# Mutations in a nanobody designed against a Gemmatimonadales acyl-CoA thioesterase

The nanobody covered a surface of the Gemmatimonadales acyl-CoA thioesterase made up of a largely hydrophobic helix face, the neighbouring strands and the loops on either side. All structures and binding outcomes described here were computed predictions, and none was measured.

Target sequence: MSSDLGRSRDNAFRIHLTVAASDLDEMRHVNNVVYVQWVLQAAVAHWETVAPAATRAELAWAARRHEIDYLLPAFLGDEIMVVTWIGGAEGLTFERFAEVRFADGRVAAKSRTLWVPIDPRTGRPKRVSAEVRGLFSV

Starting nanobody: EVQLQESGGGLVQAGGSLRLSCAASGSISGILLTGWYRQAPGKQREVVAVILDNGDTHYVDSVKGRFTISRDNAKNTVYLQMNSLKPEDTAVYYCNVLFAGGDKSQEWGKGTLVTVSS

Structure prediction before any mutation:
Amino acid sequence: MSSDLGRSRDNAFRIHLTVAASDLDEMRHVNNVVYVQWVLQAAVAHWETVAPAATRAELAWAARRHEIDYLLPAFLGDEIMVVTWIGGAEGLTFERFAEVRFADGRVAAKSRTLWVPIDPRTGRPKRVSAEVRGLFSV
Amino acid sequence: EVQLQESGGGLVQAGGSLRLSCAASGSISGILLTGWYRQAPGKQREVVAVILDNGDTHYVDSVKGRFTISRDNAKNTVYLQMNSLKPEDTAVYYCNVLFAGGDKSQEWGKGTLVTVSS
Repeated sequence: MSSDLGRSRDNAFRIHLTVAASDLDEMRHVNNVVYVQWVLQAAVAHWETVAPAATRAELAWAARRHEIDYLLPAFLGDEIMVVTWIGGAEGLTFERFAEVRFADGRVAAKSRTLWVPIDPRTGRPKRVSAEVRGLFSV
Repeated sequence: EVQLQESGGGLVQAGGSLRLSCAASGSISGILLTGWYRQAPGKQREVVAVILDNGDTHYVDSVKGRFTISRDNAKNTVYLQMNSLKPEDTAVYYCNVLFAGGDKSQEWGKGTLVTVSS
């Protein structure tokens, strides 16, 4: 587990991708739906990277709120880095930020998501251990 | 393990309507997003519409105003209502779920064929 990874914008978890033809709308821009998918995929990848398999078997996550701003278009072949970090946790909620960035650092989209840990057997919210909170440096 | 079953495809005349269903079963906790994708012969699979766990929906431009994605939580089923169908909508339609729970982050259905005749 990377120390401090995912705690701040400067130490965010990241995934890399290249815009494919299947990501484009009829205007040859990346479809807004694809930005949403990328942001959620980065969050899931962060969880899968930091959480052991046994922990993942005992927890699921629900997105209570998802906000996204679409700032710049992206095009076929663009190199994209989706970065994500936890801004904090209060009660049962974890506030997650993400940015969809070009290679040169410009931001194509940014998002804020409120995540709630869920007991996968009951579907109800549950508290997480200090160990789980430590996986996100919070 | 999550399993997905699509249904509702078929042959329809241009201007007609179909409703696709994606029924989810198994370990369905933690579904973040359910999406409909389509793949025409010789083409890449493309997203059509998605519905997030919180109910927010998003559509590609080519289907806005014609297609509606919706969810029935009691049946664990996501629908794609397709109206004003065009020959270019002909494709195999797949559902996909993204989730954070268990061993997988994604699961695909097997697909259902939609053919729109002119």

Residues were numbered sequentially along each chain, without an antibody numbering scheme. At the start, binder Leu33 and Leu98 lay against target Leu40, while binder Val47, Val50 and His58 gathered around target Val33. The binder's CDR3 made backbone hydrogen bonds with target Trp61 and Arg56.

(1) The first candidate carried methionine in place of Leu32 (CDR1) and glutamine in place of Leu52 (CDR2). Leu32 had touched target Trp115, and Leu52 target Val36 and His66. Predicted affinity decreased sharply, and no reliable complex emerged. A polar amide may have suited the Val36 patch poorly, although the two mutations were not separated.

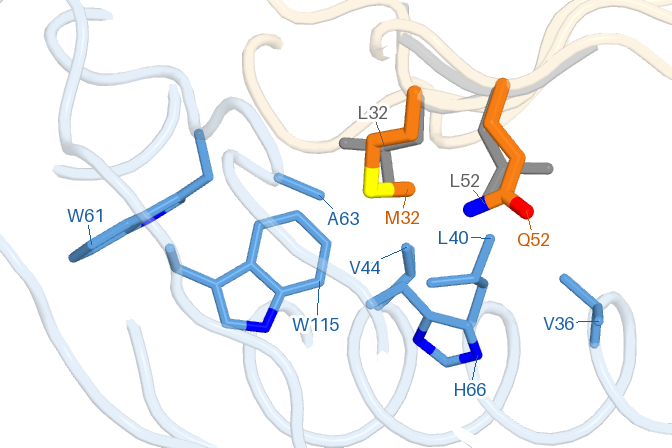
Methionine for Leu32 and glutamine for Leu52 near target Val36, His66 and Trp115, with old side chains gray, new ones orange and target residues blue. Here and below, any dashes link polar atoms that lie close in one sampled model; the text counts only contacts that most of the models share.

(2) Phenylalanine was put in place of Ser29 (CDR1), which had rested on target Pro120 and hydrogen-bonded to its backbone. Predicted affinity increased, and this candidate became the current lead. The ring lay along the target loop from Pro120 to Gly123, and binder Asp53 gained contact with target Ala63. The broader packing probably outweighed the lost hydrogen bond.

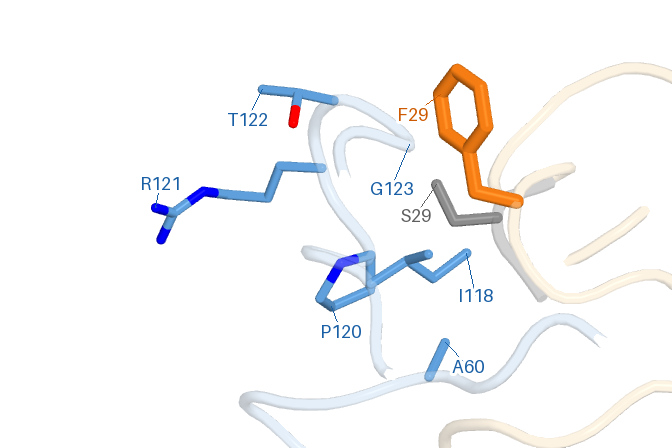
Phenylalanine for Ser29 beside target Pro120, Arg121, Thr122 and Gly123.

(3) CDR3 received aspartate in place of Ala100 and methionine in place of Asp103. Ala100 had packed against target Trp61 and bonded to its backbone, while Asp103 had formed a salt bridge with target Arg56. A large decrease in predicted affinity followed, with no dependable binding position. Burying a charge among hydrophobic residues, losing the salt bridge, or both could have been responsible.

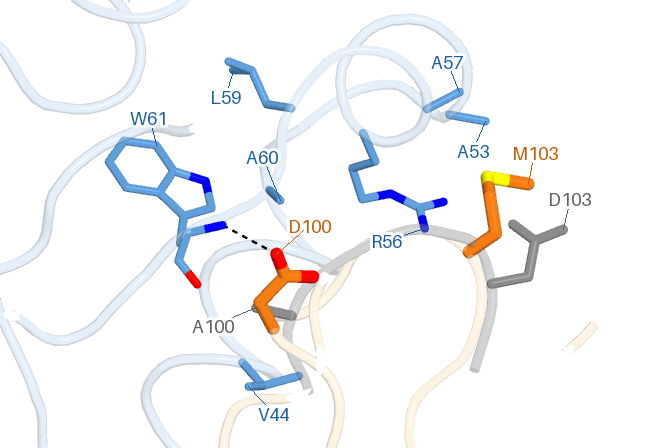
Aspartate for Ala100 and methionine for Asp103 near target Val44, Arg56 and Trp61.

(4) This candidate had methionine in place of Leu52, the contact for target Val36 and His66, and asparagine in place of Ser105 (CDR3), which had grazed target Val44 and Glu48. Predicted affinity decreased greatly, and the binder could not be placed with confidence. Methionine is also hydrophobic, so leucine's branched shape may have mattered, but an effect of Asn105 was not excluded.

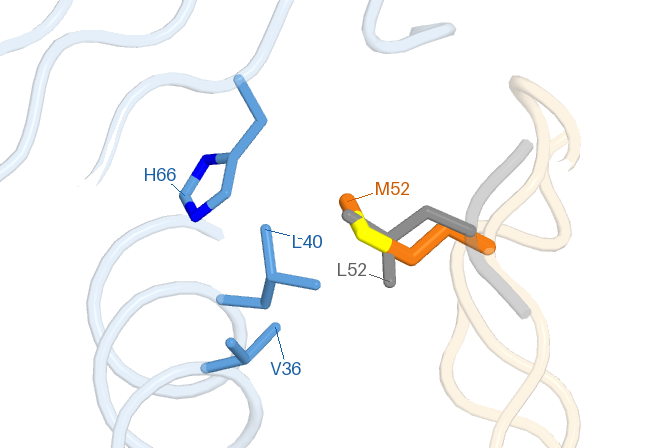
Methionine for Leu52 near target Val36, Leu40 and His66.

(5) Asparagine in place of Leu52 was tested alone, again altering the contact with target Val36 and His66. Predicted affinity decreased. The binder adopted a different orientation, in which Asn52 hydrogen-bonded to the backbone of target Leu71 and touched Leu72. A polar side chain of similar size apparently could not maintain leucine's packing at the original site.

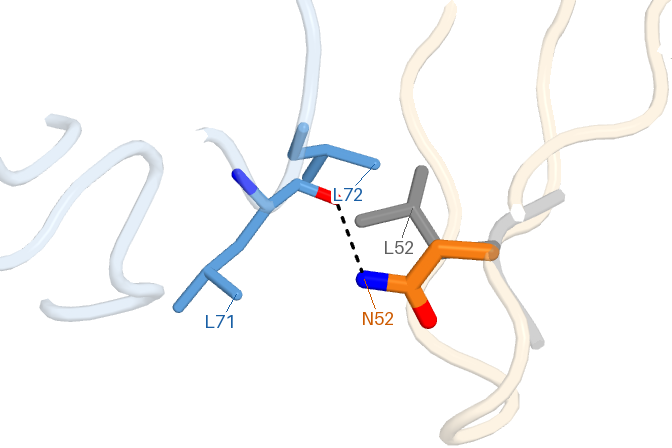
Asparagine for Leu52 near target Leu71 and Leu72, with the old binder superimposed on the new pose.

(6) Serine in place of Phe29 was combined with aspartate in place of Asn54 (CDR2). Phe29 had covered the target's Pro120 loop, and Asn54 had touched target Arg64. The decrease in predicted affinity was large, and the complex was poorly defined. Because this candidate differed from the starting design only by Asp54, the acid probably added to the cost of losing the ring. The contacts did not explain this, since a nearby arginine might have favored a negative charge.

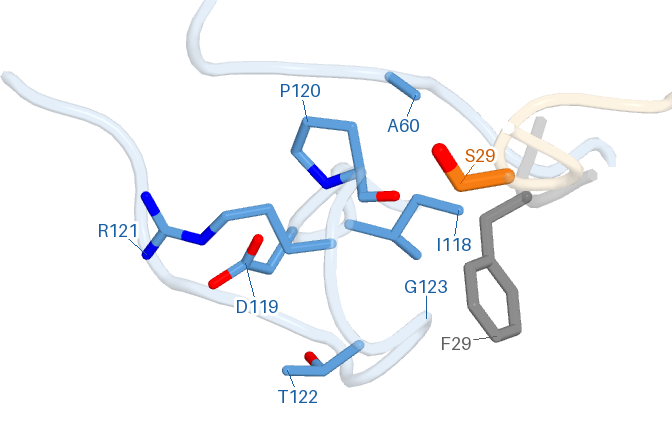
Serine for Phe29 beside target Ile118 to Gly123, with the variant superimposed on the earlier pose.

(7) Isoleucine went in place of Leu32, which had touched target Trp115, and leucine in place of Phe99 (CDR3), which had only brushed target Val44. With an increase in predicted affinity, both mutations joined Phe29 in the current lead. Ile32 reached target Leu40 as well as Trp115, Leu99 remained marginal, and binder Ala100 lost its packing on target Trp61. Isoleucine's branching may have fitted this hydrophobic surface better, though neither mutation was tested alone.

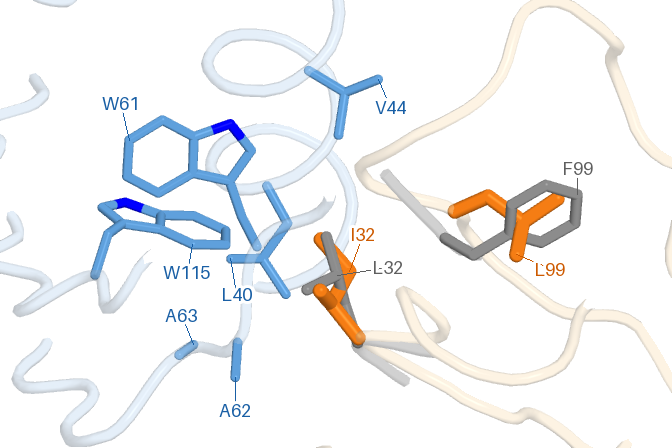
Isoleucine for Leu32 and leucine for Phe99 near target Leu40, Val44 and Trp115.

(8) The next candidate had leucine in place of Ile32 and phenylalanine in place of Leu52. Ile32 had contacted target Leu40 and Trp115, and Leu52 target Val36, Leu40 and His66. Predicted affinity decreased steeply, leaving no trustworthy arrangement of the two proteins. Earlier leads had accommodated Leu32, which made the bulky ring at position 52 the likelier cause.

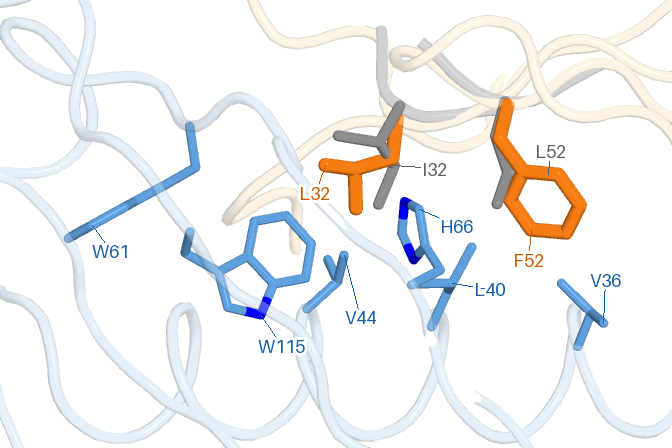
Leucine for Ile32 and phenylalanine for Leu52 near target Val36, Leu40, His66 and Trp115, superimposed on the earlier pose.

(9) Alanine in place of Leu52 shortened the side chain that had met target Val36, Leu40 and His66. This single mutation produced a large decrease in predicted affinity. Ala52 made no persistent contact with the target, suggesting that a methyl group was too short to anchor CDR2 on this patch.

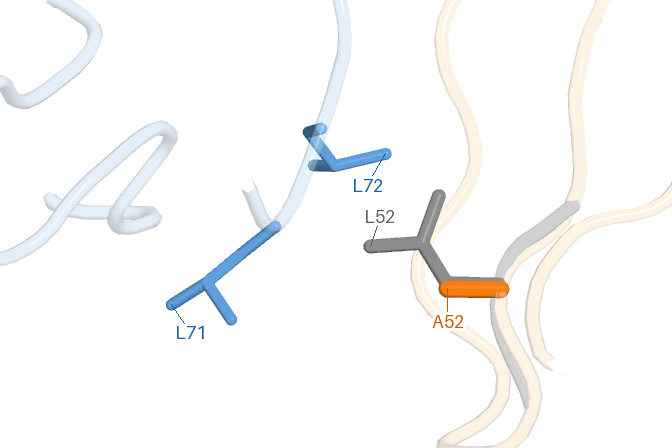
Alanine for Leu52 with target Leu71 and Leu72, the old binder superimposed on the new pose.

(10) Aspartate was introduced in place of Leu33 (CDR1), which had lain against target Leu40. Predicted affinity decreased greatly, and no convincing binding mode was found. The mutation probably removed hydrophobic packing while placing a carboxylate, which is costly to strip of water, against a nonpolar part of the helix.

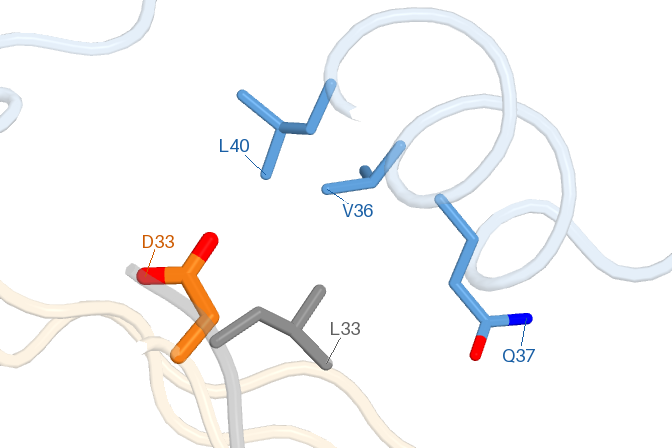
Aspartate for Leu33 near target Val36, Gln37 and Leu40, superimposed on the earlier pose.

(11) Glycine in place of Asp53 (CDR2) accompanied phenylalanine in place of Ala100. Asp53 had touched target Ala62 and Ala63, hydrogen-bonding to the latter's backbone, and Ala100 had shared a backbone hydrogen bond with target Trp61. Predicted affinity increased, and the current lead took on both mutations. Phe100 kept that bond and settled among target Ala43, Val44, Trp47, Trp61 and Trp115. Gly53 made no lasting contact, and binder Leu52 lost touch with target Leu40. Filling the aromatic pocket plausibly helped, although glycine's share was unknown.

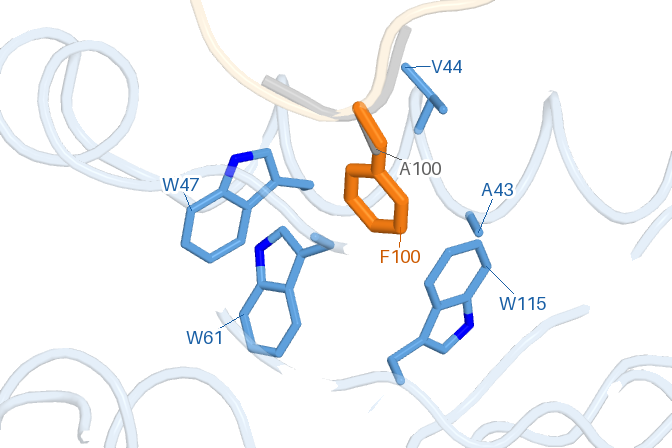
Phenylalanine for Ala100 among target Ala43, Val44, Trp47, Trp61 and Trp115.

(12) Glutamine stood in place of Phe29, which had covered the target's Pro120 loop, and proline in place of Gly102 (CDR3), which had bonded to the backbone of target Arg56. Predicted affinity was essentially unchanged, so the current lead was retained. Gln29 touched target Pro120, Thr122 and Gly123, while Pro102 exchanged the hydrogen bond for packing on target Ala57 and Pro120. The loop may have accepted a long side chain without a ring, or the two effects may have cancelled.

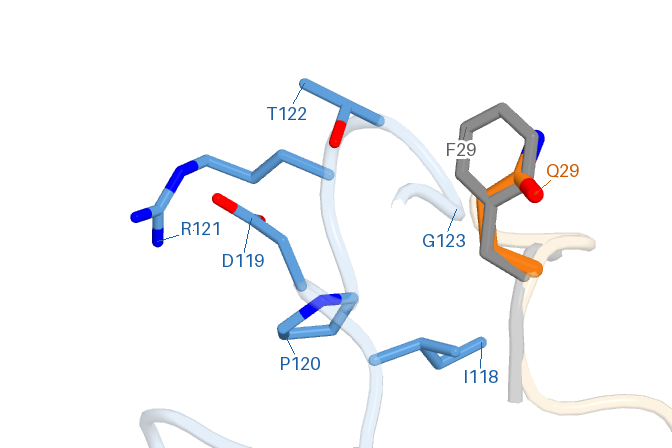
Glutamine for Phe29 beside target Ile118 to Gly123.

(13) This candidate carried leucine in place of Ile32, the contact for target Leu40 and Trp115, and alanine in place of Phe100, the occupant of the aromatic pocket. The result was a decrease in predicted affinity. Leu32 reached only Trp115, and Ala100 merely skimmed target Val44 and Leu59 to Trp61. Lost hydrophobic packing seemingly outweighed the contact and hydrogen bond that binder Asn54 gained with target Arg64.

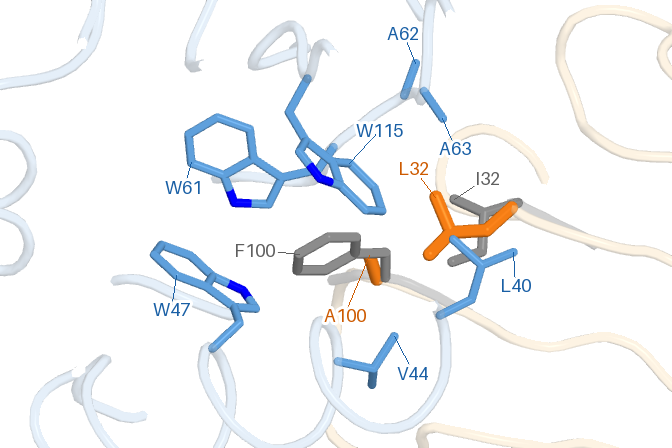
Leucine for Ile32 and alanine for Phe100 near target Leu40, Trp47, Trp61 and Trp115.

(14) Aspartate in place of Asn54 was paired with proline in place of Phe100. Asn54 had lightly touched the target strand from Ala63 to His66, and Phe100 had filled the pocket and bonded to target Trp61. Predicted affinity decreased sharply, and the binder's placement became uncertain. Proline lacks both an aromatic ring and a backbone NH, so it may have disrupted packing and backbone pairing together. Asp54 could also have contributed.

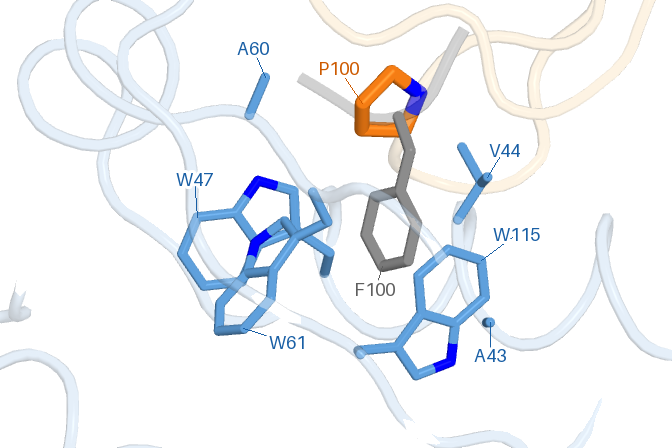
Proline for Phe100 near target Val44, Trp47, Trp61 and Trp115, superimposed on the earlier pose.

(15) Leucine went in place of Asp56 (CDR2), which had grazed target His66, and lysine in place of Gly102, the backbone partner of target Arg56. Predicted affinity decreased. Leu56 found no stable contact, and Lys102 only brushed Arg56, without the hydrogen bond. Charge repulsion may have played a part, since the Pro102 candidate had lost the same bond at no net cost, but the mutations were not separated.

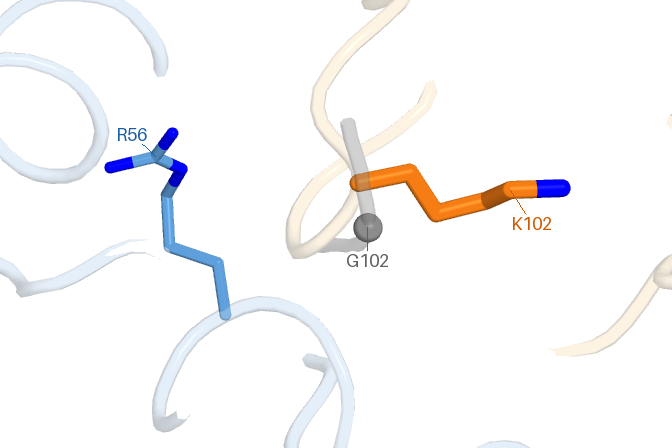
Lysine for Gly102 beside target Arg56.

(16) Aspartate in place of Asn54, at the edge of the target's Arg64 strand, was combined with alanine in place of the pocket residue Phe100. Predicted affinity showed a large decrease. The binder shifted, neither new residue held a contact, and binder Ile32, Leu52 and Ser62 parted from target Leu40, Val36 and Glu26, respectively. Candidate 13 had also carried Ala100 but lost less, suggesting that Asp54 compounded the effect of the emptied pocket.

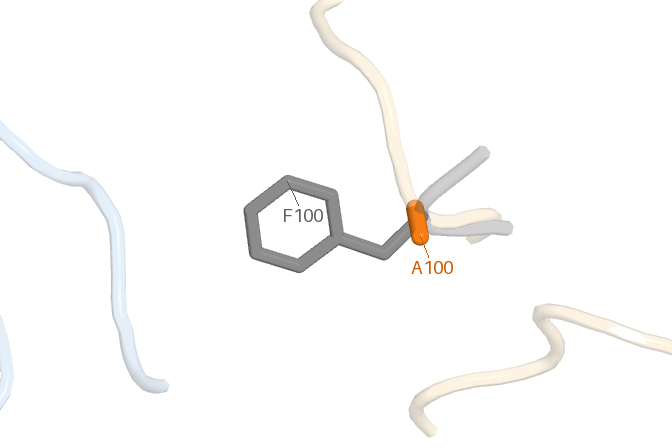
Alanine for Phe100, with the old binder superimposed on the new pose and no target residue near enough to draw.

(17) CDR3 received valine in place of Phe100, which had filled the pocket, and arginine in place of Ser105, which had skimmed target Val44 and Glu48. Predicted affinity decreased. Val100 touched target Trp47, Ala60 and Trp61 but lacked the backbone hydrogen bond, while Arg105 packed against target Val44 and Ala45 and formed a salt bridge with Glu48. Binder Ile32 and Ser62 lost contacts, Leu52 traded target Val36 for Leu40, and binder Asn54 bonded to target Arg64. The added interactions apparently did not make up for a less complete filling of the pocket.

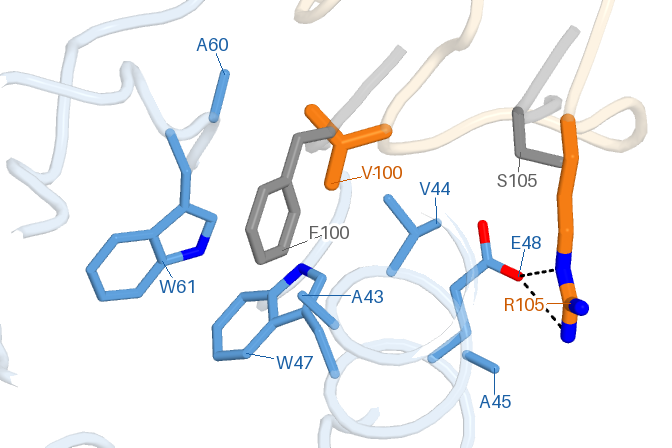
Valine for Phe100 and arginine for Ser105 near target Val44, Trp47, Glu48 and Trp61.

The best design was candidate 11, which carried Phe29, Ile32, Gly53, Leu99 and Phe100. Its predicted affinity was far above that of the starting nanobody, and its interface was modelled with confidence.

Final sequence: EVQLQESGGGLVQAGGSLRLSCAASGSIFGIILTGWYRQAPGKQREVVAVILGNGDTHYVDSVKGRFTISRDNAKNTVYLQMNSLKPEDTAVYYCNVLLFGGDKSQEWGKGTLVTVSS

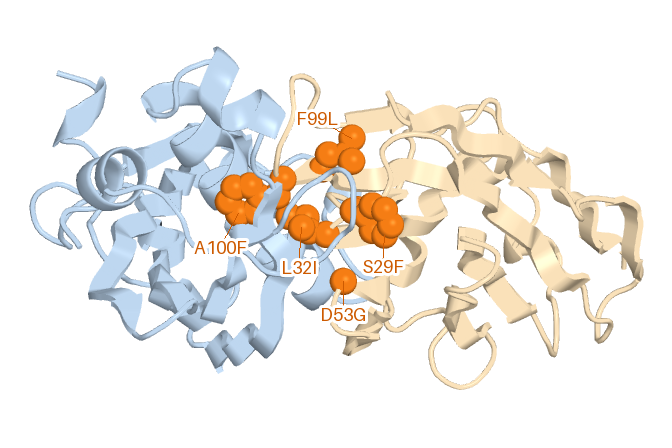
The whole final complex, with the target pale blue, the binder pale orange and side chains that differ from the start as orange spheres.

Overall, the predictions favored closely fitted hydrophobic side chains on the binder. These were phenylalanine at 100 in the pocket lined by target Trp47, Trp61 and Trp115, leucine at 52 against target Val36 and His66, and leucine at 33 and probably isoleucine at 32 against target Leu40. At binder position 29, phenylalanine was preferred to serine along the target's Pro120 loop, with glutamine a possible alternative. The best model also kept the CDR3 backbone bonds to target Trp61 and Arg56, along with framework contacts at target Ser22, Val33 and Gln37 that were never varied. The predictions disfavored aspartate at binder position 33 and every candidate that replaced Leu52 or Phe100. Candidates with aspartate at 54 or 100, or lysine at 102, also had lower predicted affinity, although the evidence at those positions came only from paired mutations.